Interviewer: We start with a 126-residue nanobody against archaeal Gar1, a protein of the H/ACA RNA-protein complex.

Target: MKRLGKVIHVDNKGNLIVRRESTKEKEVSIKLNSVVMNKNKKKIGKIQDVFGPVKNPYISVRVFKSINNLYKLKNEKVYISGR

Starting binder: QVQLQESGGGLVQAGGSLRLSCAASGRTISDLFMGWYRQAPGKEREFVATISRTGYTNYADSVKGRFTISRDNAKNTVYLQMNSLKPEDTAVYYCAAAVGFTWGTPPGDPSAQDYWGQGTQVTVSS

Predicted starting complex, target first:
């Protein structure tokens, strides 16, 4: 798994807002609609969009309907496939 | 696998307006990051406007307040409404799309785009 970033916010539509924790790491290619996982490899949603500041944008993640208690995900690290 | 076709370019007097269209095929634009770029003779291709998958927009400072990017998912088409045109806006305008992004490269950067249209000429006469 590759780290995507940390959940900094849950928006009013129930999406996770994720920010990259370090800008000095290796470039990471990220595909829209990629599956996002928690630290236990549980699939939690898909990358929905990228927006915000040009240099360090935010990522929104649409959470699967099966995932409950979204606000407990705040400050959690989230991941994508390492391939 | 995405084909982009621009239209709506032409000759217009300064102060005038044009609307560019970019029809996409092969994939729905609701899955894509889309943008408009332009290249004047002897210059590098530059960012003009982008629209994210869910509708967030960004504009180059030189066009803010004059140009508006929009999309119509039902027609699978992205638009650039260009108002208050200036001779400095004369360029070939390109539509582009991306299926992803790279940390470290701005999403709107020309190098971040996966697919390009063939371009449409816009000429603004004084």
């Amino acid at each position: 798994m590759k780290r995507l970033g940390k959940v900094i916010h849950v928006d009013n539509k129930g999406n996770l807002i994720v920010r990259r924790e370090s800008t000095k790491e290796k470039e990471v290619s990220i595909k829209l609609n990629s599956v996002v996982m928690n630290k236990n490899k549980k699939k939690i949603g898909k990358i929905q969009d990228v927006f915000g500041p040009v240099k360090n944008p935010y990522i929104s993640v649409r959470v699967f309907k099966s995932i409950n208690n979204l606000y407990k995900l705040k400050n959690e690290k989230v991941y994508i496939s390492g391939r | 696998q995405v084909q982009l076709q621009e239209s709506g370019g032409g000759l217009v007097q300064a102060g005038g307006s044009l609307r560019l269209s970019c029809a996409a095929s092969g994939r729905t634009i609701s899955d894509l990051f889309m943008g408009w770029y332009r290249q004047a003779p002897g210059k590098e291709r530059e960012f003009v406007a982008t629209i994210s998958r869910t509708g967030y927009t960004n504009y180059a400072d030189s066009v803010k307040g004059r140009f508006t990017i929009s999309r119509d998912n039902a027609k699978n088409t992205v638009y650039l409404q260009m108002n208050s045109l200036k001779p400095e806006d004369t360029a070939v305008y390109y539509c582009a799309a991306a299926v992803g992004f790279t940390w470290g490269t701005p999403p709107g950067d020309p190098s971040a785009q996966d697919y390009w249209g063939q371009g449409t000429q816009v000429t603004v006469s004084s």

How does the binder sit?

Designer: Its CDR3 loop pairs backbone to backbone with the target's Val28, Ile30 and Leu32, while CDR2 gathers around the target's Asp49. Numbering is sequential along each chain, with no antibody scheme. All structures and binding changes here are predictions, not measurements.

Interviewer: The binder's Ser52 hydrogen-bonds to that aspartate. If we change serine 52 to tyrosine, do we lose predicted affinity?

Designer: Yes, predicted affinity falls, and no reliable pose emerges. A bulky ring probably cannot fit where the small hydroxyl does. The parent sequence, our best so far, stays unchanged.

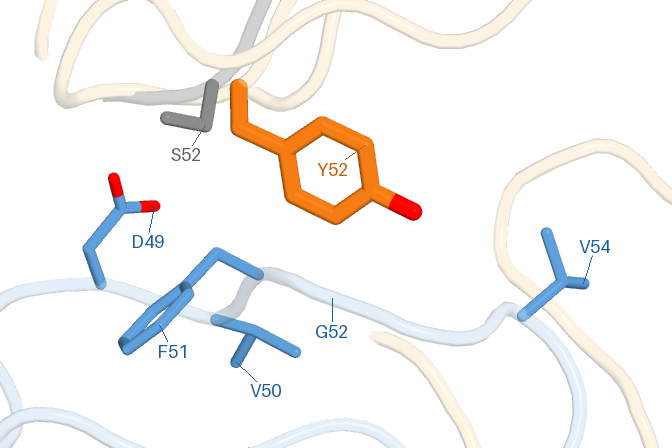
Serine 52 to tyrosine, with the old side chain gray, the new one orange, and target residues including Asp49 and Phe51 blue. Here and below, any dashes link polar atoms that lie close in one sampled model; only those that persist from model to model count as bonds in the text.

Interviewer: The binder's Pro107 just grazes the target's Val54. So if I introduce proline 107 to aspartate, does modelled binding go down?

Designer: Yes, it drops in the model, and the binder's placement becomes uncertain. A charge may be unwelcome beside this largely nonpolar patch.

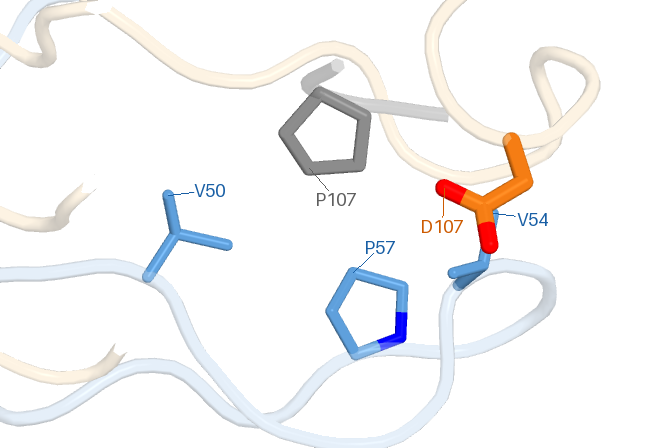
Proline 107 to aspartate, overlaid on the parent's pose near target Val50, Val54 and Pro57.

Interviewer: The binder's Thr105 hydrogen-bonds to the target's Glu27. Is the threonine 105 to histidine variant predicted to bind less well than the parent sequence?

Designer: No, about as well, by prediction. Histidine keeps that bond and rests against the glutamate, apparently doing the same polar job. Threonine stays.

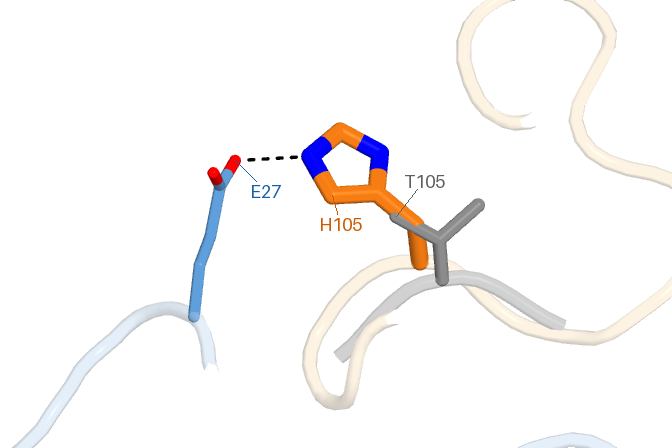
Threonine 105 to histidine beside target Glu27.

Interviewer: The binder's Trp103 lies against the target's Arg20, Val28, Ile30, Pro57 and Ile59. Is the tryptophan 103 to leucine variant a stronger binder in the model?

Designer: Yes, it is predicted to be stronger, and becomes the parent sequence. Leucine packs against all of those but Val28, to which it keeps the backbone bond. A compact hydrophobic side chain may fit this pocket more comfortably.

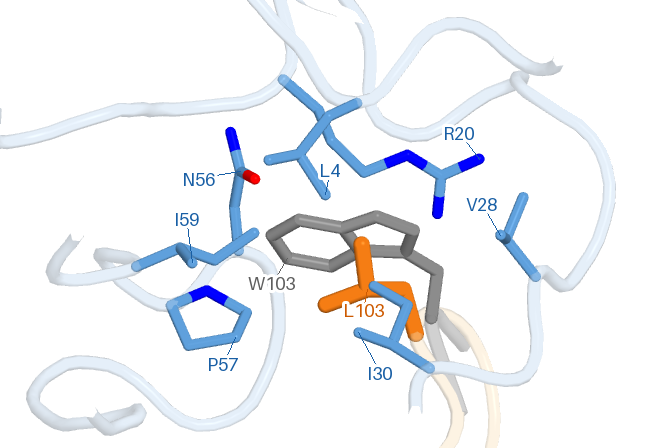
Tryptophan 103 to leucine among target Arg20, Val28, Ile30, Pro57 and Ile59.

Interviewer: In CDR1, Phe33 leans on the target's Leu32 and Val50. If we change phenylalanine 33 to lysine, do we lose computed affinity?

Designer: Yes, computed affinity falls, so phenylalanine stays. Lysine only brushes that leucine, and its charged tip is probably a poor substitute for a ring beside two greasy residues.

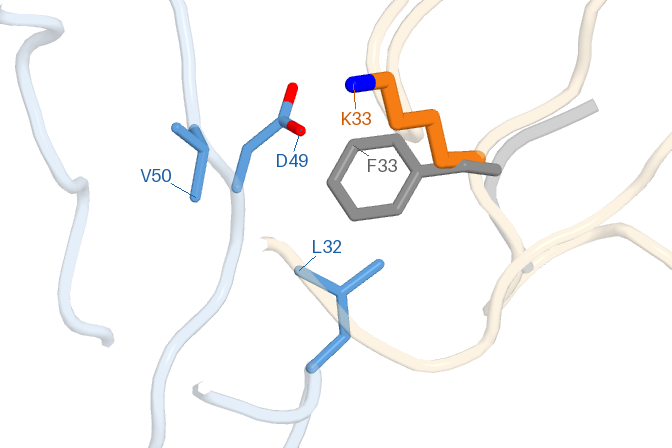
Phenylalanine 33 to lysine near target Leu32, Asp49 and Val50.

Interviewer: The binder's Gly100 hardly reaches the target's Ile30, Lys31 and Leu32. If I introduce glycine 100 to tryptophan, does predicted binding go down?

Designer: No, it is predicted to rise sharply, and the swap is carried forward. The indole lies across the target's Ser29, Ile30 and Lys31. Covering that strand seems to outweigh some packing lost by the binder's neighbouring Phe101.

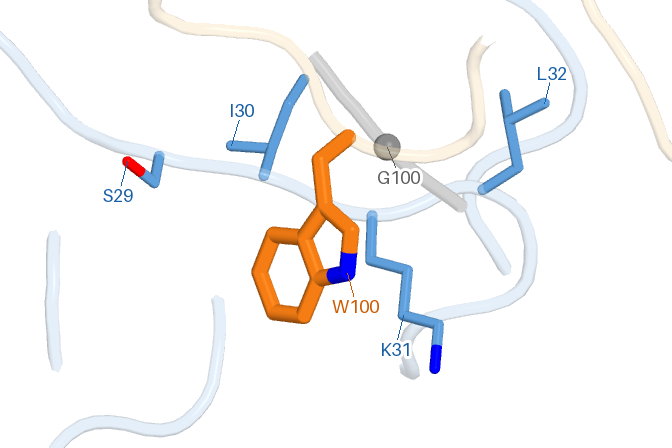
Glycine 100 to tryptophan along target Ser29, Ile30, Lys31 and Leu32.

Interviewer: The binder's Thr102 rests on the target's Glu27. Should we expect the threonine 102 to isoleucine variant to bind less well than the parent sequence?

Designer: No, we expect it to bind about as well. Isoleucine makes the same contact, suggesting that the hydroxyl matters little. We keep threonine.

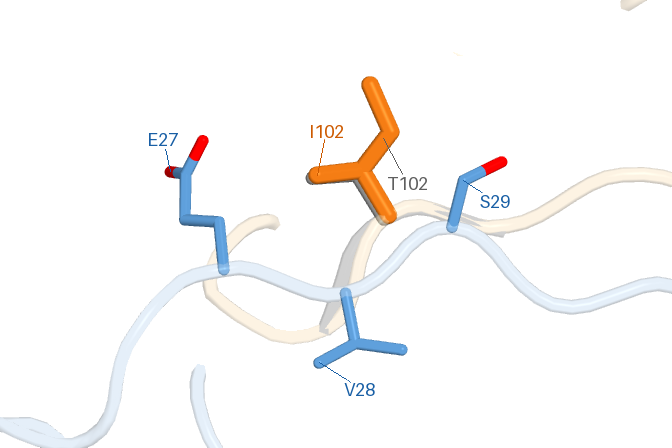
Threonine 102 to isoleucine beside target Glu27, Val28 and Ser29.

Interviewer: In CDR2, Tyr56 meets the target's Phe51. Is the tyrosine 56 to phenylalanine variant predicted to be a stronger binder?

Designer: No, its predicted binding is similar, and tyrosine remains. Both rings meet the same partner, so the ring is probably the useful part.

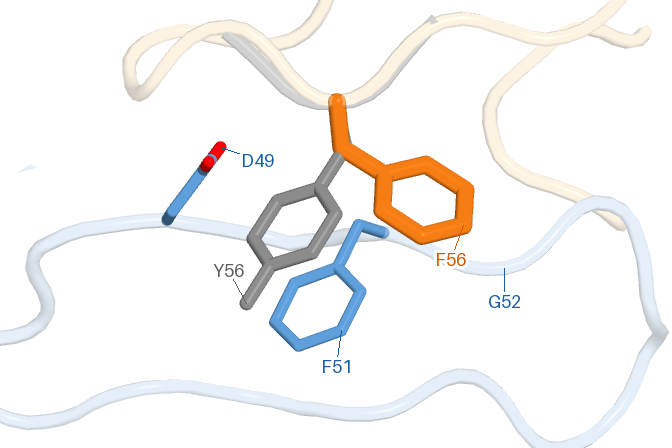
Tyrosine 56 to phenylalanine near target Asp49, Phe51 and Gly52.

Interviewer: By this round, the binder's Thr105 only skims the target's Glu27, Val54 and Lys55. If we change threonine 105 to tryptophan, do we lose modelled affinity?

Designer: Yes, modelled affinity falls steeply, and the swap is dropped. Tryptophan finds only a faint contact with the target's Thr23. Since histidine is tolerated in an earlier parent, the larger ring may disturb how the loop sits.

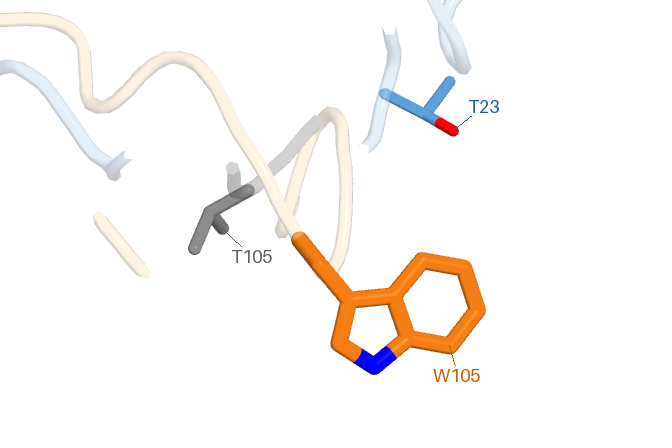
Threonine 105 to tryptophan near target Thr23, with the old binder overlaid on the new pose.

Interviewer: The binder's Pro107 now nestles against the target's Val50, Phe51, Gly52 and Pro57. So if I introduce proline 107 to tyrosine, does computed binding go down?

Designer: No, computed binding goes up, and tyrosine joins the parent sequence. It keeps those contacts and hydrogen-bonds to the backbone of the target's Gly52. It also packs against the target's Val54 and pairs with its backbone. The ring may help, as may having a backbone NH, which proline lacks.

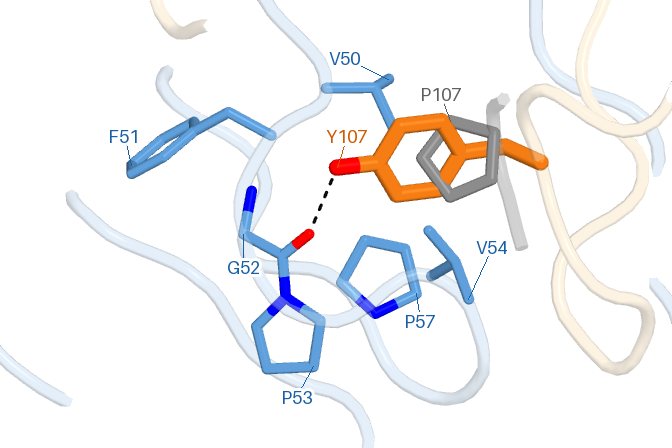
Proline 107 to tyrosine among target Val50, Phe51, Gly52, Val54 and Pro57.

Interviewer: The binder's Leu103 touches the target's Arg20, Val28, Ile30 and Ile59. Does the leucine 103 to glutamine variant bind less well than the parent sequence in the model?

Designer: Yes, less well in the model, so leucine stays. Glutamine retains only the arginine contact and loses the backbone bond to the valine. Its polar amide probably suits the hydrophobic pocket poorly.

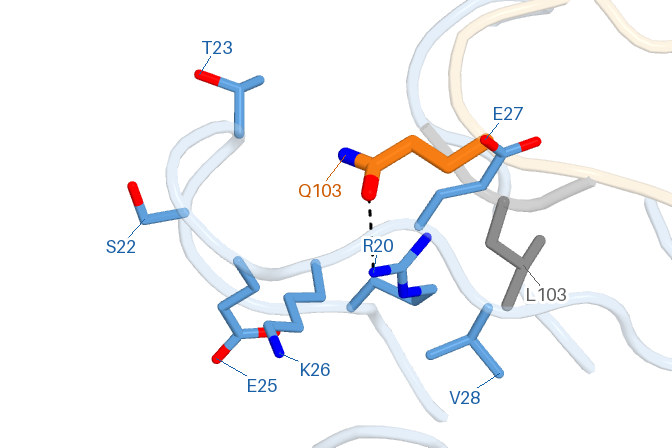
Leucine 103 to glutamine near target Arg20, Glu27 and Val28.

Interviewer: The binder's Arg53 hydrogen-bonds to the target's Asn33, Gln48 and Asp49. Is the arginine 53 to threonine variant expected to be a stronger binder?

Designer: No, it is expected to bind about as well. Threonine loses the asparagine, keeps the other bonds and adds another to the aspartate, which may compensate. Arginine is retained.

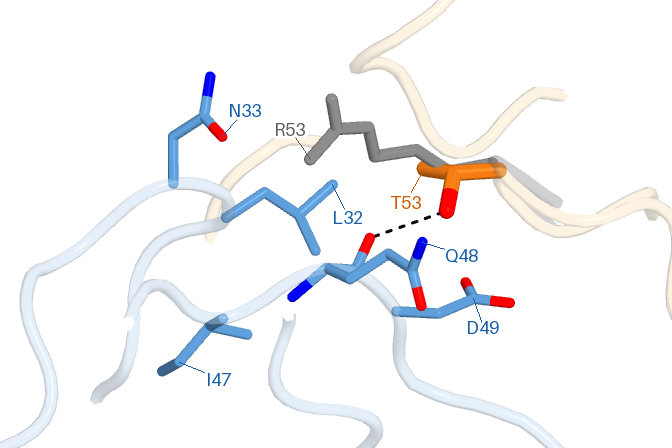
Arginine 53 to threonine near target Asn33, Gln48 and Asp49.

Interviewer: The binder's Leu32 is in glancing contact with the target's own Leu32. If we change the binder's leucine 32 to phenylalanine, do we lose predicted affinity?

Designer: No, we gain predicted affinity, and this becomes the parent sequence. The ring's contact is just as marginal, so the contacts do not explain the gain.

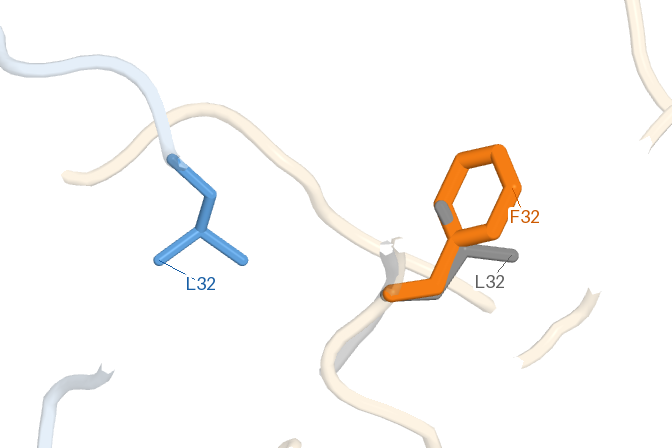
The binder's leucine 32 to phenylalanine swap beside target Leu32.

Interviewer: The binder's Tyr107 still covers the target's Val50 to Pro57 patch, bonding to Gly52 and Val54 there. If I introduce tyrosine 107 to tryptophan, does modelled binding go down?

Designer: Yes, modelled binding drops a long way, so tyrosine stays. Tryptophan keeps most of the packing and bonds to the target's backbone at Pro53 and Val54, but loses Gly52. Tyrosine's particular shape may matter, though these contacts hardly explain so large a fall.

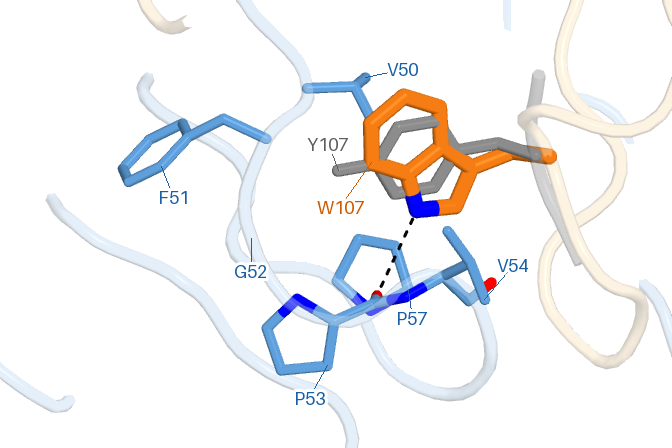
Tyrosine 107 to tryptophan among target Val50, Gly52, Pro53, Val54 and Pro57.

Interviewer: The binder's Leu103 now sits against the target's Arg20, Ile30 and Ile59, and pairs with its Val28. Is the leucine 103 to glycine variant predicted to bind less well than the parent sequence?

Designer: Yes, less well by prediction, and we keep leucine. Those contacts give way to a backbone bond with the target's Ser29. Glycine probably leaves the pocket empty and the loop looser.

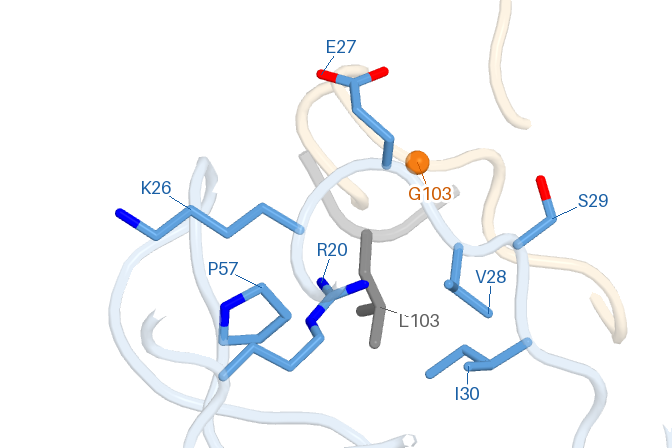
Leucine 103 to glycine near target Arg20, Val28, Ser29 and Ile30.

Interviewer: The binder's Thr102 still leans on the target's Glu27. Is the threonine 102 to lysine variant a stronger binder by computation?

Designer: No, computed binding is about level, and threonine stays. Lysine rests on the glutamate with no evident benefit from their opposite charges. Together with isoleucine, this suggests a permissive position.

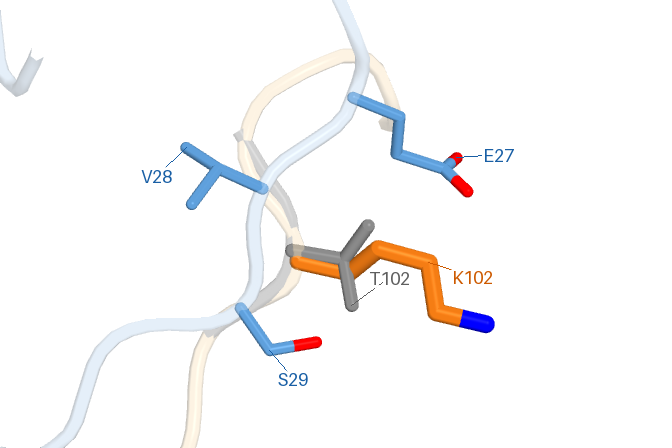
Threonine 102 to lysine beside target Glu27, Val28 and Ser29.

Interviewer: The binder's Asp31 lightly brushes the target's Leu32 and Asn33. If we change aspartate 31 to leucine, do we lose predicted affinity?

Designer: No, predicted affinity is kept, and the parent sequence stands. The new side chain only grazes the target's Leu32, so it is probably too peripheral to matter much.

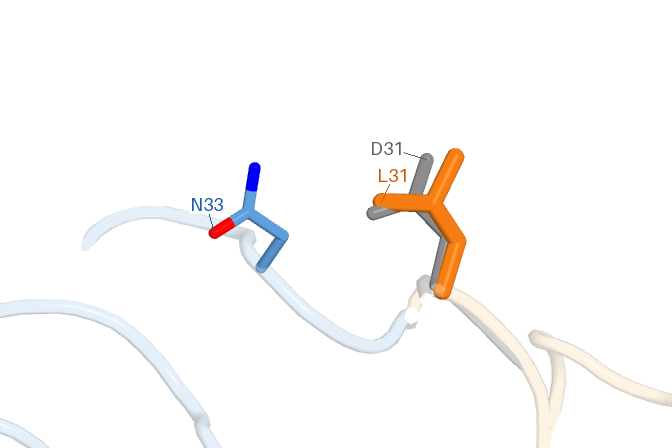
Aspartate 31 to leucine near target Asn33.

Interviewer: The binder's Phe101 presses against the target's Ile30, Leu32 and Val50. So if I introduce phenylalanine 101 to glutamine, does modelled binding go down?

Designer: Yes, it drops heavily in the model, and phenylalanine stays. Glutamine preserves the backbone bond to the target's Ile30 but none of the packing, suggesting that hydrophobic burial is what counts here.

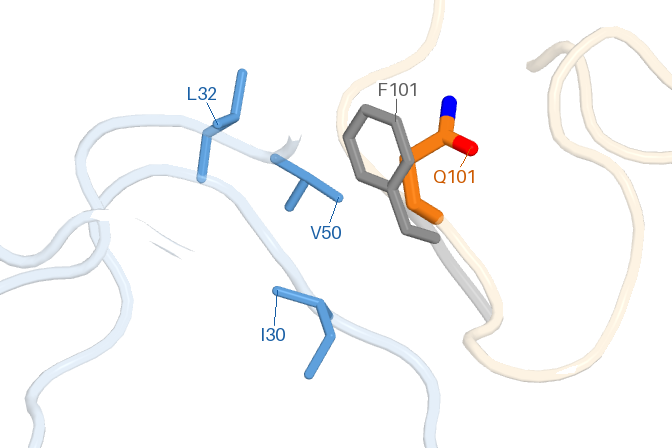
Phenylalanine 101 to glutamine among target Ile30, Leu32 and Val50.

Interviewer: Which variant ranks highest overall?

Designer: The one combining leucine 32 to phenylalanine, glycine 100 to tryptophan, tryptophan 103 to leucine and proline 107 to tyrosine. It is predicted to bind far better than the start, with a confidently modelled interface.

Final binder: QVQLQESGGGLVQAGGSLRLSCAASGRTISDFFMGWYRQAPGKEREFVATISRTGYTNYADSVKGRFTISRDNAKNTVYLQMNSLKPEDTAVYYCAAAVWFTLGTPYGDPSAQDYWGQGTQVTVSS

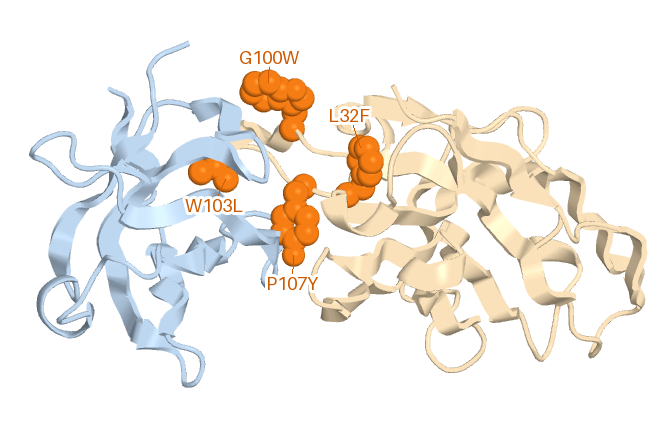
The whole final complex, with the target pale blue, the binder pale orange and side chains that differ from the start as orange spheres.

Interviewer: What does this target want from a binder?

Designer: The predictions favor a CDR3 that pairs with the target's strand from Val28 to Leu32 and covers the surrounding surface with well-fitted side chains. On the binder, that means a broad ring at Trp100, a hydrophobic ring at Phe101, a medium aliphatic residue at Leu103, and Tyr107 for both packing and hydrogen bonding. They also favor small, polar Ser52 in the CDR2 network around the target's Asp49, and phenylalanines at binder positions 32 and 33, the former for unclear reasons.

Binder positions 31, 53, 56 and 102 tolerate the swaps tried. The predictions argue against lysine at 33, aspartate at 107, glutamine at 101 or 103, and glycine at 103. They reward bulk only in certain places: tryptophan helps greatly at 100, yet tyrosine at 52 and tryptophan at 103, 105 or 107 all rank below the smaller residues in the final design.